Student: What is the target?

Tutor: A bacterial SPOR domain-containing protein, possibly just one domain of it.

Student: These are the sequences, with a nanobody as the binder.

Target: MPDAVKSRYVIQLERPGERVDMEFVRALLGGTGVELDAEYGPVPVNPGLGRFVVRGFASPEARALAERIPGIKFFADARQQPVD

Starting nanobody: QVQLVESGGGSVQAGGSLRLSCAASGNTSNLVLRGWFRQGPGKEREGVASILLDVGLPYYTDSVKGRFTISQDNAKNTIYLQMNSLKPEDTAMYFCAGVDKSYGPYRELGEYKYWGRGTQVTVSS

This is the structural model for those sequences.
């Protein structure tokens, strides 16, 4: 079965000393194929450490490219919902 | 507007445990992140733990990792901070805080917009 379907992720950036706004994130992830969700700007999950999250969609290839960038981690963005 | 109310603070000996609660009321539909900050005597306020509400993903500052656990109960609109293995260095006023959803392609950096009044935690040696 092909696994090329894009999945939605929480994308964590740890960039101490940087002003992490959406323009910065777009520049950093440009060329990876990650499609950022513009409705969810950088959320300061630990601003003292320069740690922020954004949301986006990525194929496995786009994720692999993005994860090579220092300070980038991906987490599943599956909303907490009841399971049948 | 969102109102945040902390409870559960108190005094405990080193090595003890406390559980903080933060109830949210008002229009909470735009909250995307809730967390805990603390401010000790003569220190700047620092982030302790946070949780992304829709996916339940927690984050911690290094000094509390492995000792503190943040969690949520969406039915009660409440987050918790379970604090184990408390140290005198954990003595602080603890505040809960919330971040609104950001909008648009050039949105400014999200900020903690809502704050509780705080609850005191005191850890004696």
């Amino acid at each position: 079965m092909p696994d090329a379907v894009k999945s939605r992720y929480v994308i964590q950036l740890e960039r101490p000393g940087e002003r992490v706004d959406m323009e910065f994130v777009r520049a950093l992830l440009g060329g990876t194929g990650v499609e950022l969700d513009a409705e969810y700007g950088p959320v300061p999950v630990n601003p003292g450490l320069g740690r922020f999250v954004v949301r986006g969609f990525a194929s496995p290839e786009a994720r692999a490219l993005a994860e090579r960038i220092p300070g980038i981690k991906f987490f599943a963005d599956a909303r907490q919902q009841p399971v049948d | 507007q969102v109102q945040l109310v902390e409870s559960g603070g108190g005094s405990v000996q080193a090595g003890g445990s406390l559980r903080l609660s933060c109830a949210a009321s008002g229009n909470t539909s735009n909250l995307v992140l809730r967390g805990w900050f603390r401010q000790g005597p003569g220190k700047e306020r620092e982030g302790v733990a946070s949780i992304l509400l829709d996916v339940g993903l927690p984050y911690y500052t290094d000094s509390v990792k492995g000792r503190f656990t943040i969690s949520q109960d969406n039915a009660k609109n409440t987050i918790y901070l379970q604090m184990n293995s408390l140290k005198p260095e954990d003595t602080a006023m603890y505040f809960c805080a919330g971040v609104d959803k950001s909008y648009g392609p050039y949105r400014e950096l999200g900020e903690y917009k809502y704050w509780g009044r705080g609850t005191q935690v005191t850890v004696s040696s």

Where is the site?

Tutor: It covers the target's stretch from Glu39 to Pro47, neighbouring strands bearing Val10, Arg51, Val53, Arg55 and Phe75, and the loop from Asp77 to Gln80. Numbering is sequential along each chain, with no antibody scheme. Every structure here, and every gain, loss or tie, is a computed estimate, not a measurement.

Student: What do E108F and G110Y, together in CDR3, do to binding?

Tutor: They enhance predicted binding, and this variant becomes the working design. The binder's Glu108 has no stable contact, whereas Phe108 rests against the target's Glu39. Gly110 makes a backbone hydrogen bond with the target's Pro42; Tyr110 instead bonds to the Glu39 backbone and lies across Tyr40, Gly41 and Val43. The rings probably bury more surface, but the pose also shifts, and neither edit can take sole credit.

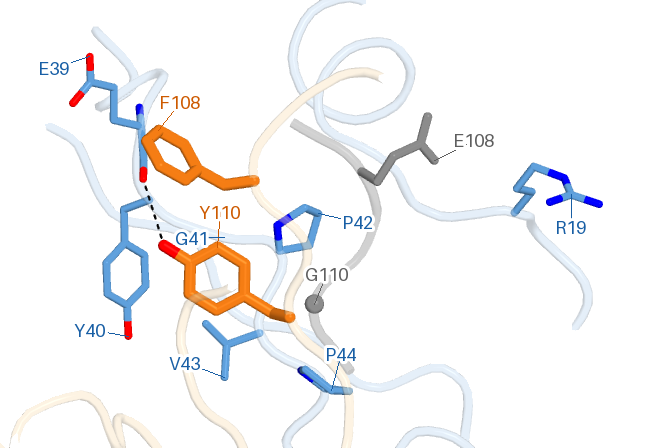
G110Y and E108F near the target's Glu39 to Pro44, with old side chains gray, new ones orange and target residues blue. In every panel, a dashed line is a polar contact in that particular model; some don't hold up in repeat predictions, and the text doesn't count them.

Student: Is I51P, in CDR2, a favourable change?

Tutor: No, it is predicted to be very unfavourable, leaving no reliable pose. The binder's Ile51 has no lasting target contact, so the cause may be internal: proline lacks a backbone NH and could distort the strand supporting CDR2.

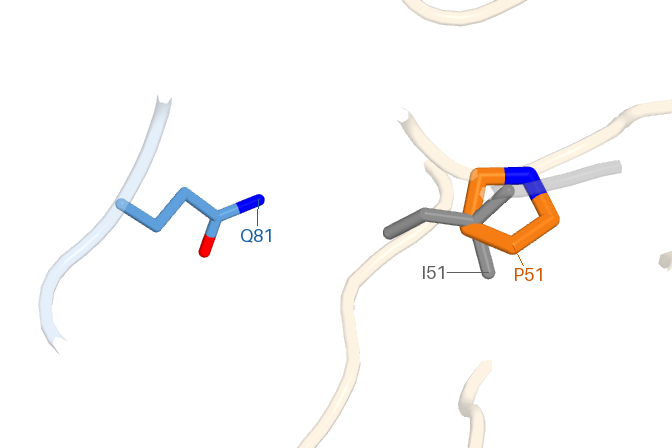
I51P laid onto the earlier design's pose, with the target's Gln81.

Student: Would you keep or drop the CDR3 variant with F108G and Y112P?

Tutor: Drop it; predicted binding suffers badly, and the nanobody cannot be placed with confidence. The edits remove the ring against the target's Glu39 and the tyrosine that touches Pro44 and Pro47 while hydrogen-bonding to the Pro44 backbone. Glycine and proline may also reshape the loop.

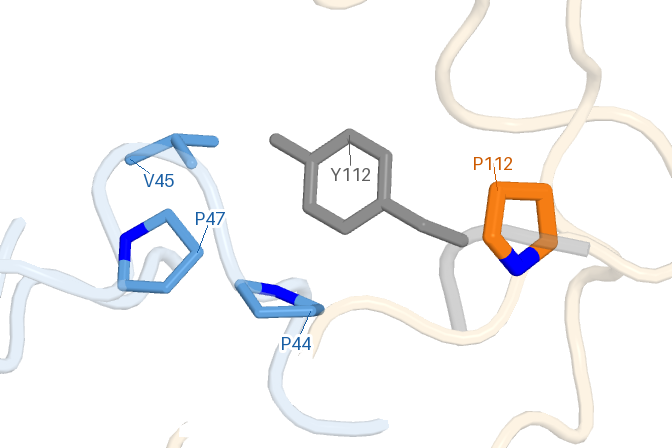
Y112P beside the target's Pro44, Val45 and Pro47.

Student: Can L52F in CDR2 with Y110N be regarded as beneficial?

Tutor: No, the pair is computed to be highly detrimental, with no trustworthy pose. The binder's Leu52 sits against the target's Val10 and Val53, where phenylalanine may fit poorly, and asparagine lacks Tyr110's broad face for Tyr40, Gly41 and Val43. Either could be responsible.

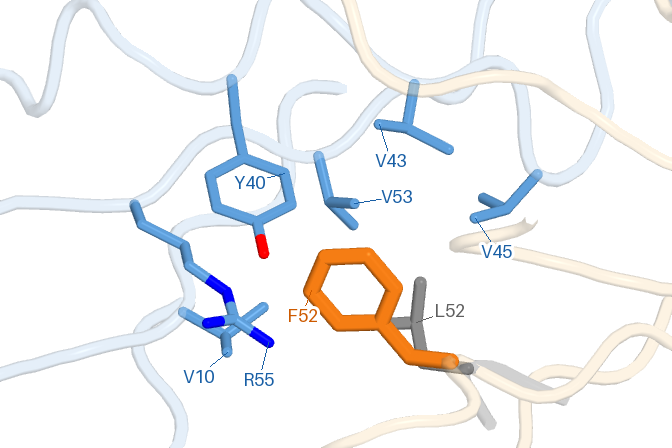
L52F among the target's Val10, Val53 and neighbours.

Student: Does Y112I alone weaken or strengthen the grip?

Tutor: It weakens the predicted grip. Isoleucine still touches the target's Pro47 but loses both the packing and the hydrogen bond at Pro44. The binder's Asp54 gains a backbone bond with the target's Gln80, yet that does not compensate. Tyrosine's ring and hydroxyl seem to suit these prolines and their exposed backbone.

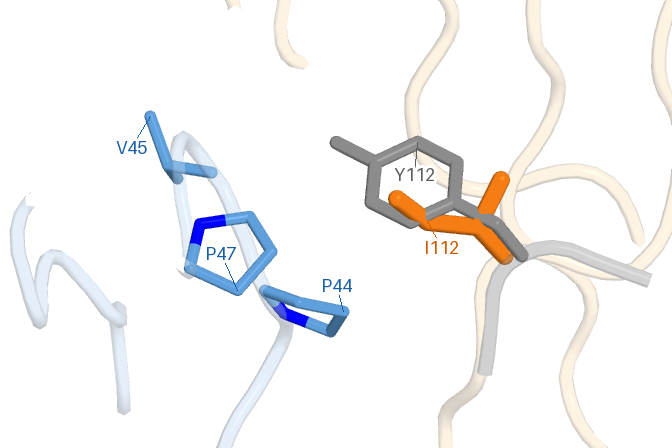
Y112I beside the target's Pro44, Val45 and Pro47.

Student: Is L109R, in CDR3, better, worse or the same?

Tutor: Better in the predictions, so it joins the working design. Neither leucine nor arginine holds a contact with the target, though the binder's neighbouring Tyr110 now also touches the target's Pro42. A charged residue may suit an exposed position, but the contacts do not really explain the gain.

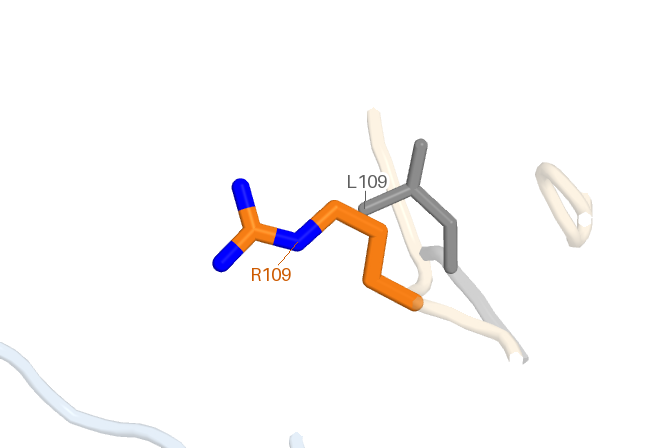
L109R, with no target residue close enough to be drawn.

Student: What do V55S in CDR2 and R107K in CDR3 do?

Tutor: They impair predicted binding. The binder's Val55 rests on the target's Ala78 and shares a backbone hydrogen bond with Gln80, while serine only grazes that loop. Lys107 loses arginine's faint touch on the target's Ala38, and the binder's Tyr110 slips off Tyr40 and Pro42. Lost nonpolar contact is a plausible cause.

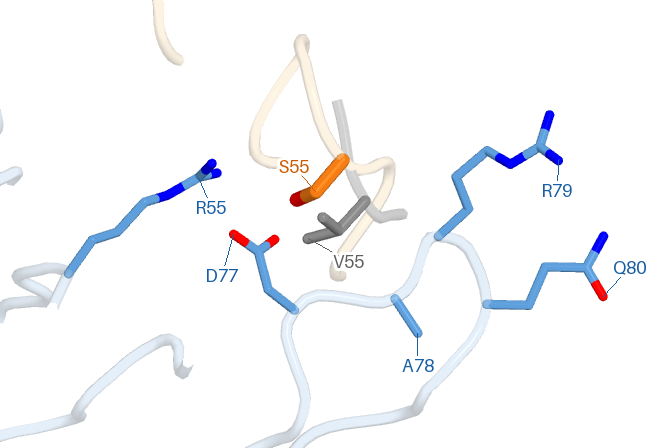
V55S near the target's Arg55 and Asp77 to Gln80.

Student: Are L52V and Y59T, both in CDR2, favourable?

Tutor: They are about neutral as modelled, and are not carried forward. Val52 hardly reaches the target, giving up leucine's packing against Val10 and Val53. Thr59 keeps tyrosine's contact with the target's Val45, loses Gln12 and Val53, and adds a hydrogen bond to Arg51. That bond may offset the lost packing.

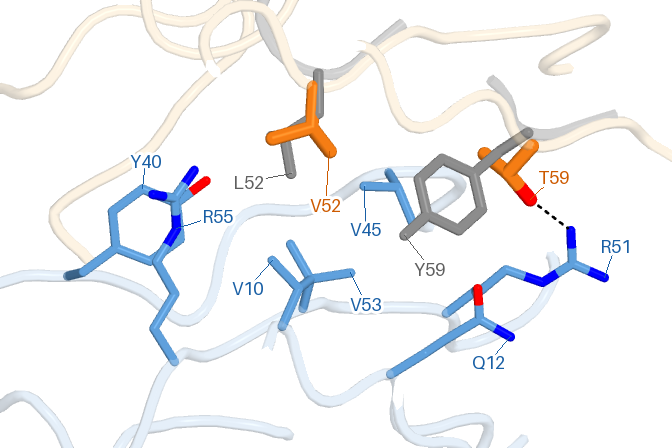
Y59T and L52V near the target's Val10, Gln12, Val45, Arg51 and Val53.

Student: Keep or drop Y110D with Y112L?

Tutor: Drop it; predicted binding falls sharply, and no dependable pose emerges. Both tyrosines covering the target's Tyr40 to Pro44 and Pro47 are gone. Aspartate puts a charge against a largely nonpolar patch, and leucine has no hydroxyl to offer the backbone.

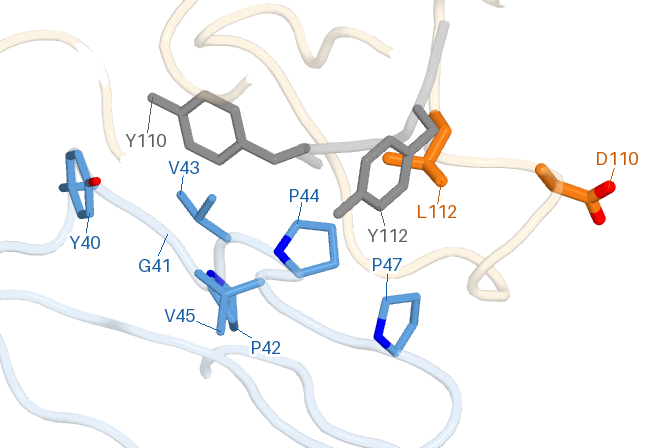
Y110D and Y112L laid onto the earlier design's pose, with the target's Tyr40 to Val45 and Pro47.

Student: Is L52A with Y110N beneficial?

Tutor: No, it is predicted to be strongly detrimental, without a credible pose. Alanine is probably too short for the target's Val10 and Val53, and asparagine too small to cover Tyr40 to Val43. Y110N appears in both failing pairs with position 52, which makes it a suspect without isolating it.

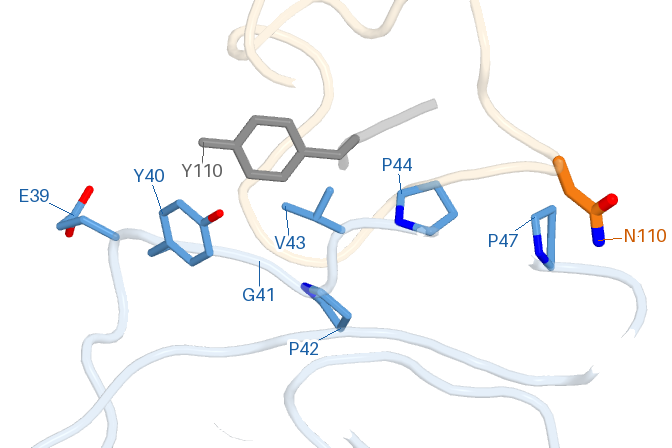
Y110N laid onto the earlier design's pose, with the target's Glu39 to Pro44 and Pro47.

Student: Do S50I, in CDR2, and R107K weaken or strengthen the grip?

Tutor: They weaken it greatly in the model, leaving the placement uncertain. The binder's Ser50 hydrogen-bonds to the backbone of the target's Val45; isoleucine's side chain cannot, and may crowd it. Arg107 only brushes the target's Ala38, but R107K also appears in an earlier losing variant, so it may contribute.

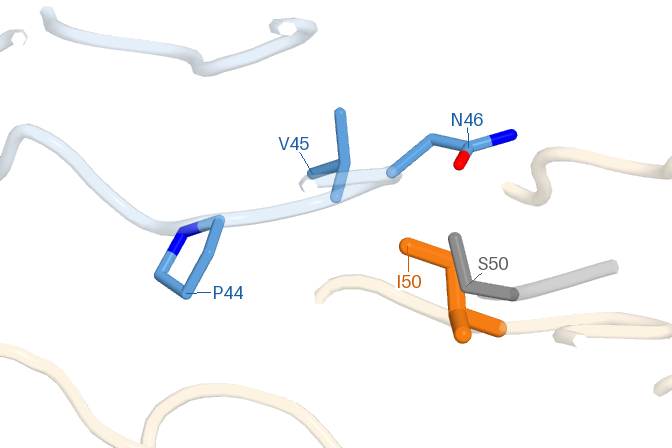
S50I beside the target's Pro44, Val45 and Asn46.

Student: Is S50M with V55T better, worse or the same?

Tutor: Worse, by prediction. Met50 leans on the target's Val45 in place of serine's hydrogen bond. Thr55 touches the target's Arg79, giving up valine's contacts with Ala78 and Gln80. Some contacts form elsewhere, but the binder's Val32 and Val99 leave the target's Val43 and Pro44. The new packing apparently does not repay those losses.

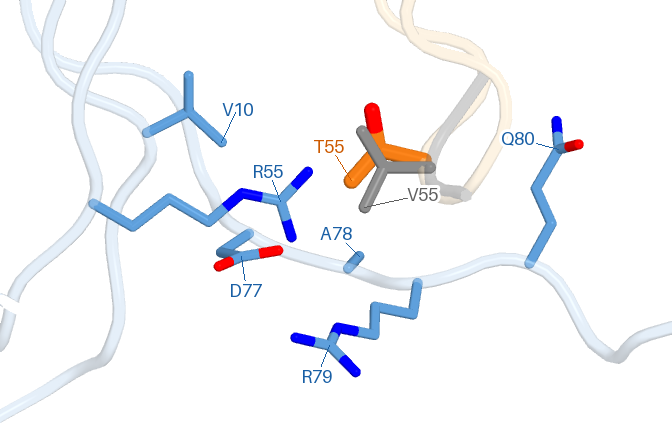
V55T near the target's Val10, Arg55 and Asp77 to Gln80.

Student: What do L33V, in CDR1, and Y59Q do?

Tutor: They enhance predicted binding, and both enter the working design. Val33 only skims the target's Val43 and Val45, which leucine presses against. Gln59 gives up tyrosine's contacts with the target's Gln12 and Val53, but packs against Val45 and Arg51, hydrogen-bonding to the former's backbone and to the latter. The binder's Gly47 and Tyr112 gain hydrogen bonds to the target's Asn46 and Val45, while Phe108 leaves Glu39 and Tyr110 leaves Tyr40. The smaller side chains may let the nanobody settle differently.

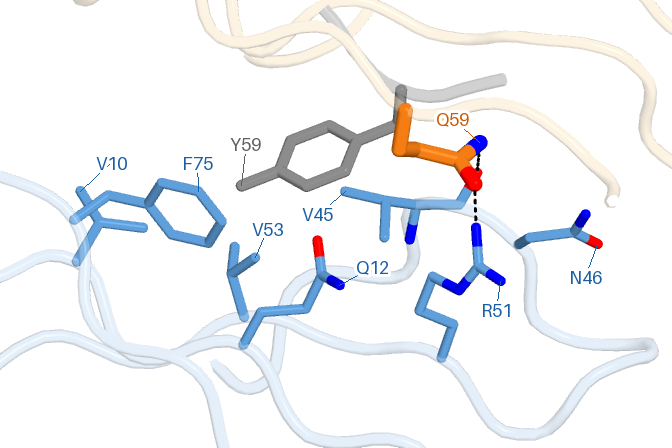
Y59Q among the target's Val45, Asn46, Arg51 and neighbours.

Student: Is Q59N favourable?

Tutor: It is roughly neutral in the predictions, so Gln59 stays. The shorter asparagine still touches the target's Val45 but loses glutamine's hydrogen bonds and its packing against Arg51. The binder's Lys65 also moves away from the target's like-charged Lys73. The tie cautions against crediting those bonds alone for the previous gain.

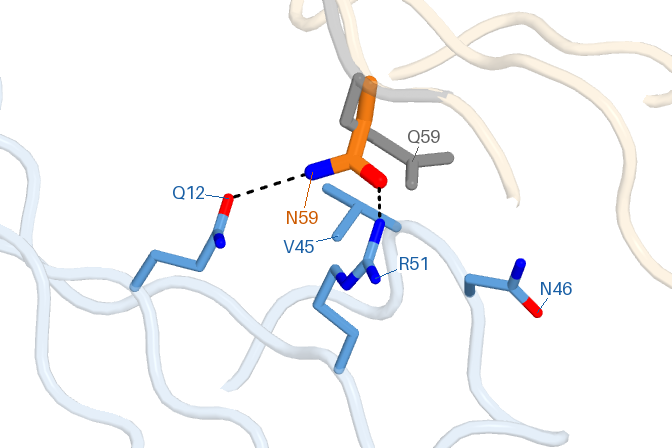
Q59N near the target's Gln12, Val45, Asn46 and Arg51.

Student: Keep or drop V32A, in CDR1?

Tutor: Either way; predicted binding hardly shifts, and the working design retains valine. Both side chains only graze the target's Val43, so there seems little to lose.

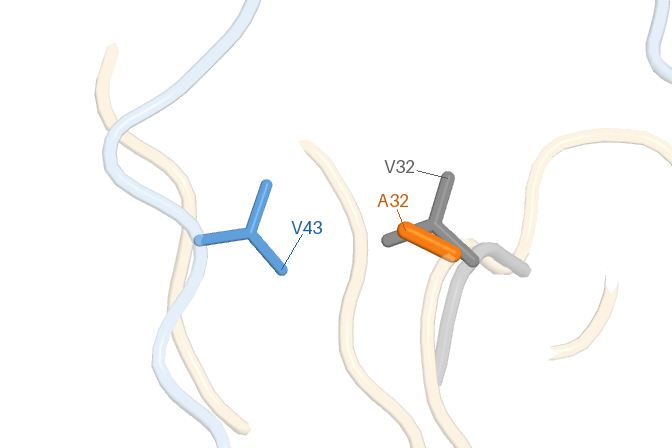
V32A beside the target's Val43.

Student: Is V33I with D54W, in CDR2, beneficial?

Tutor: No, it is computed to be very detrimental. Ile33 restores packing against the target's Val43 and Val45. Trp54 lies against the target's Tyr40 and Arg55, but forfeits aspartate's salt bridge to Arg55 and its backbone bond with Gln80. The binder's Ser50 and Gln59 also lose their bonds to the Val45 backbone. Added bulk seems to displace polar contacts.

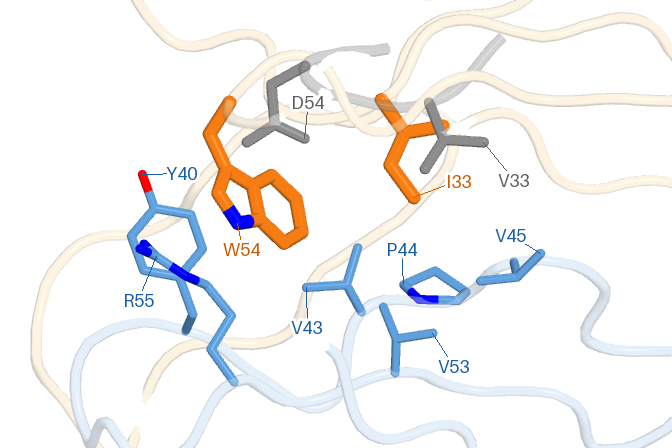
D54W and V33I near the target's Tyr40, Val43, Val45 and Arg55.

Student: Do L52I and G56L, both in CDR2, weaken or strengthen the grip?

Tutor: They are expected to weaken it severely. Ile52 touches the target's Val45 and Val53, where leucine touches Val10 and Val53. Leu56 finds no stable partner, while glycine brushes the target's Gln80. Despite new contacts elsewhere, the binder's Ser50 and Gln59 again lose their bonds to the Val45 backbone, suggesting that CDR2 sits differently.

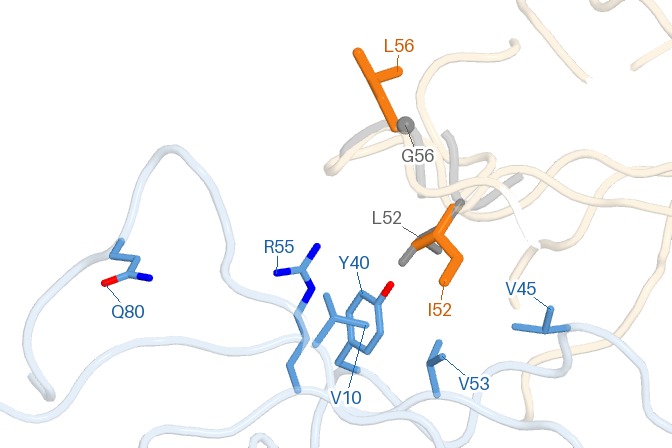
L52I and G56L near the target's Val10, Val45, Val53 and Gln80.

Student: Is D54E better, worse or the same?

Tutor: Worse, as modelled. Glutamate keeps the salt bridge to the target's Arg55 and the backbone bond with Gln80, adds a bridge to Arg79, and is no longer close to the like-charged Asp77. However, the binder's Gln59 trades its Val45 bond and Arg51 contacts for a bond to the target's Gln12. The longer side chain may nudge CDR2 out of place, so an extra salt bridge need not help.

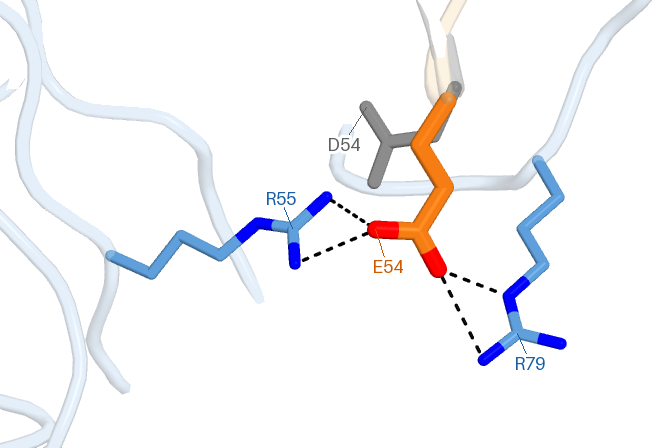
D54E with the target's Arg55 and Arg79.

Student: What do G56R and Y110W do?

Tutor: They leave predicted binding about unchanged and are not adopted. Arg56 makes no lasting contact, and Trp110 covers the target's Gly41 and Val43 as tyrosine does. The binder's Asp54 gains a salt bridge to the target's Arg79, with no clear benefit. Either large ring seems to serve at 110, and glycine at 56 appears replaceable.

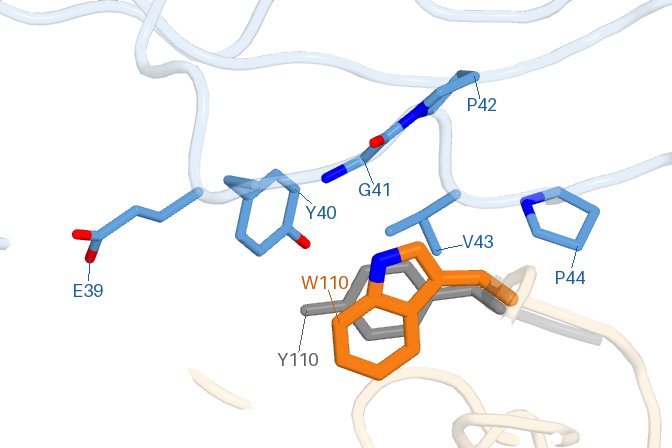
Y110W beside the target's Glu39 to Pro44.

Student: Which design is best overall?

Tutor: The one carrying L33V, Y59Q, E108F, L109R and G110Y. Its predicted binding is far better than the starting nanobody's, and its interface is modelled with confidence.

Final nanobody: QVQLVESGGGSVQAGGSLRLSCAASGNTSNLVVRGWFRQGPGKEREGVASILLDVGLPQYTDSVKGRFTISQDNAKNTIYLQMNSLKPEDTAMYFCAGVDKSYGPYRFRYEYKYWGRGTQVTVSS

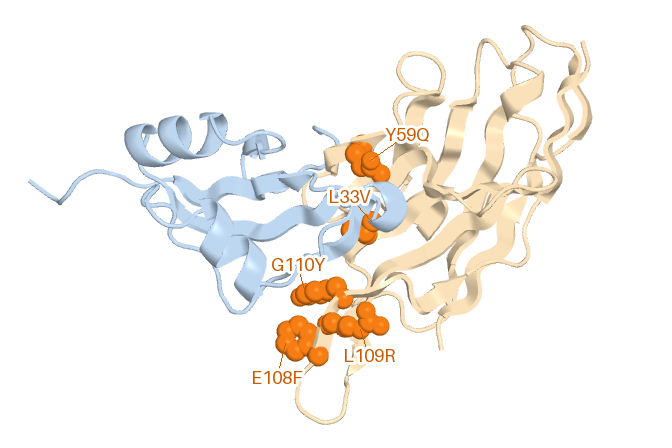
The whole final complex, with the target pale blue, the binder pale orange and side chains that differ from the start as orange spheres.

Student: So what does this target want from a binder?

Tutor: In CDR3, the predictions favour a large aromatic at 110 over the target's Gly41 and Val43, and tyrosine at 112 against Pro44 and Pro47. They also prefer arginine to leucine at 109, for unclear reasons.

In CDR2, they favour a small hydrogen-bonding serine at 50 for the target's Val45 backbone, leucine at 52 against Val10 and Val53, the short acid aspartate at 54 for Arg55, and valine at 55 against Ala78. Position 59 accepts glutamine or asparagine beside the target's Val45, and CDR1 seems to need little bulk.

They disfavour proline at 51, isoleucine at 112, glutamate at 54 and, on evidence from paired edits only, small polar residues at 110 and bulk at 50 or 54. Above all, they suggest avoiding new contacts that come at the cost of the binder's hydrogen-bonding to the target's Pro44 and Val45 backbone.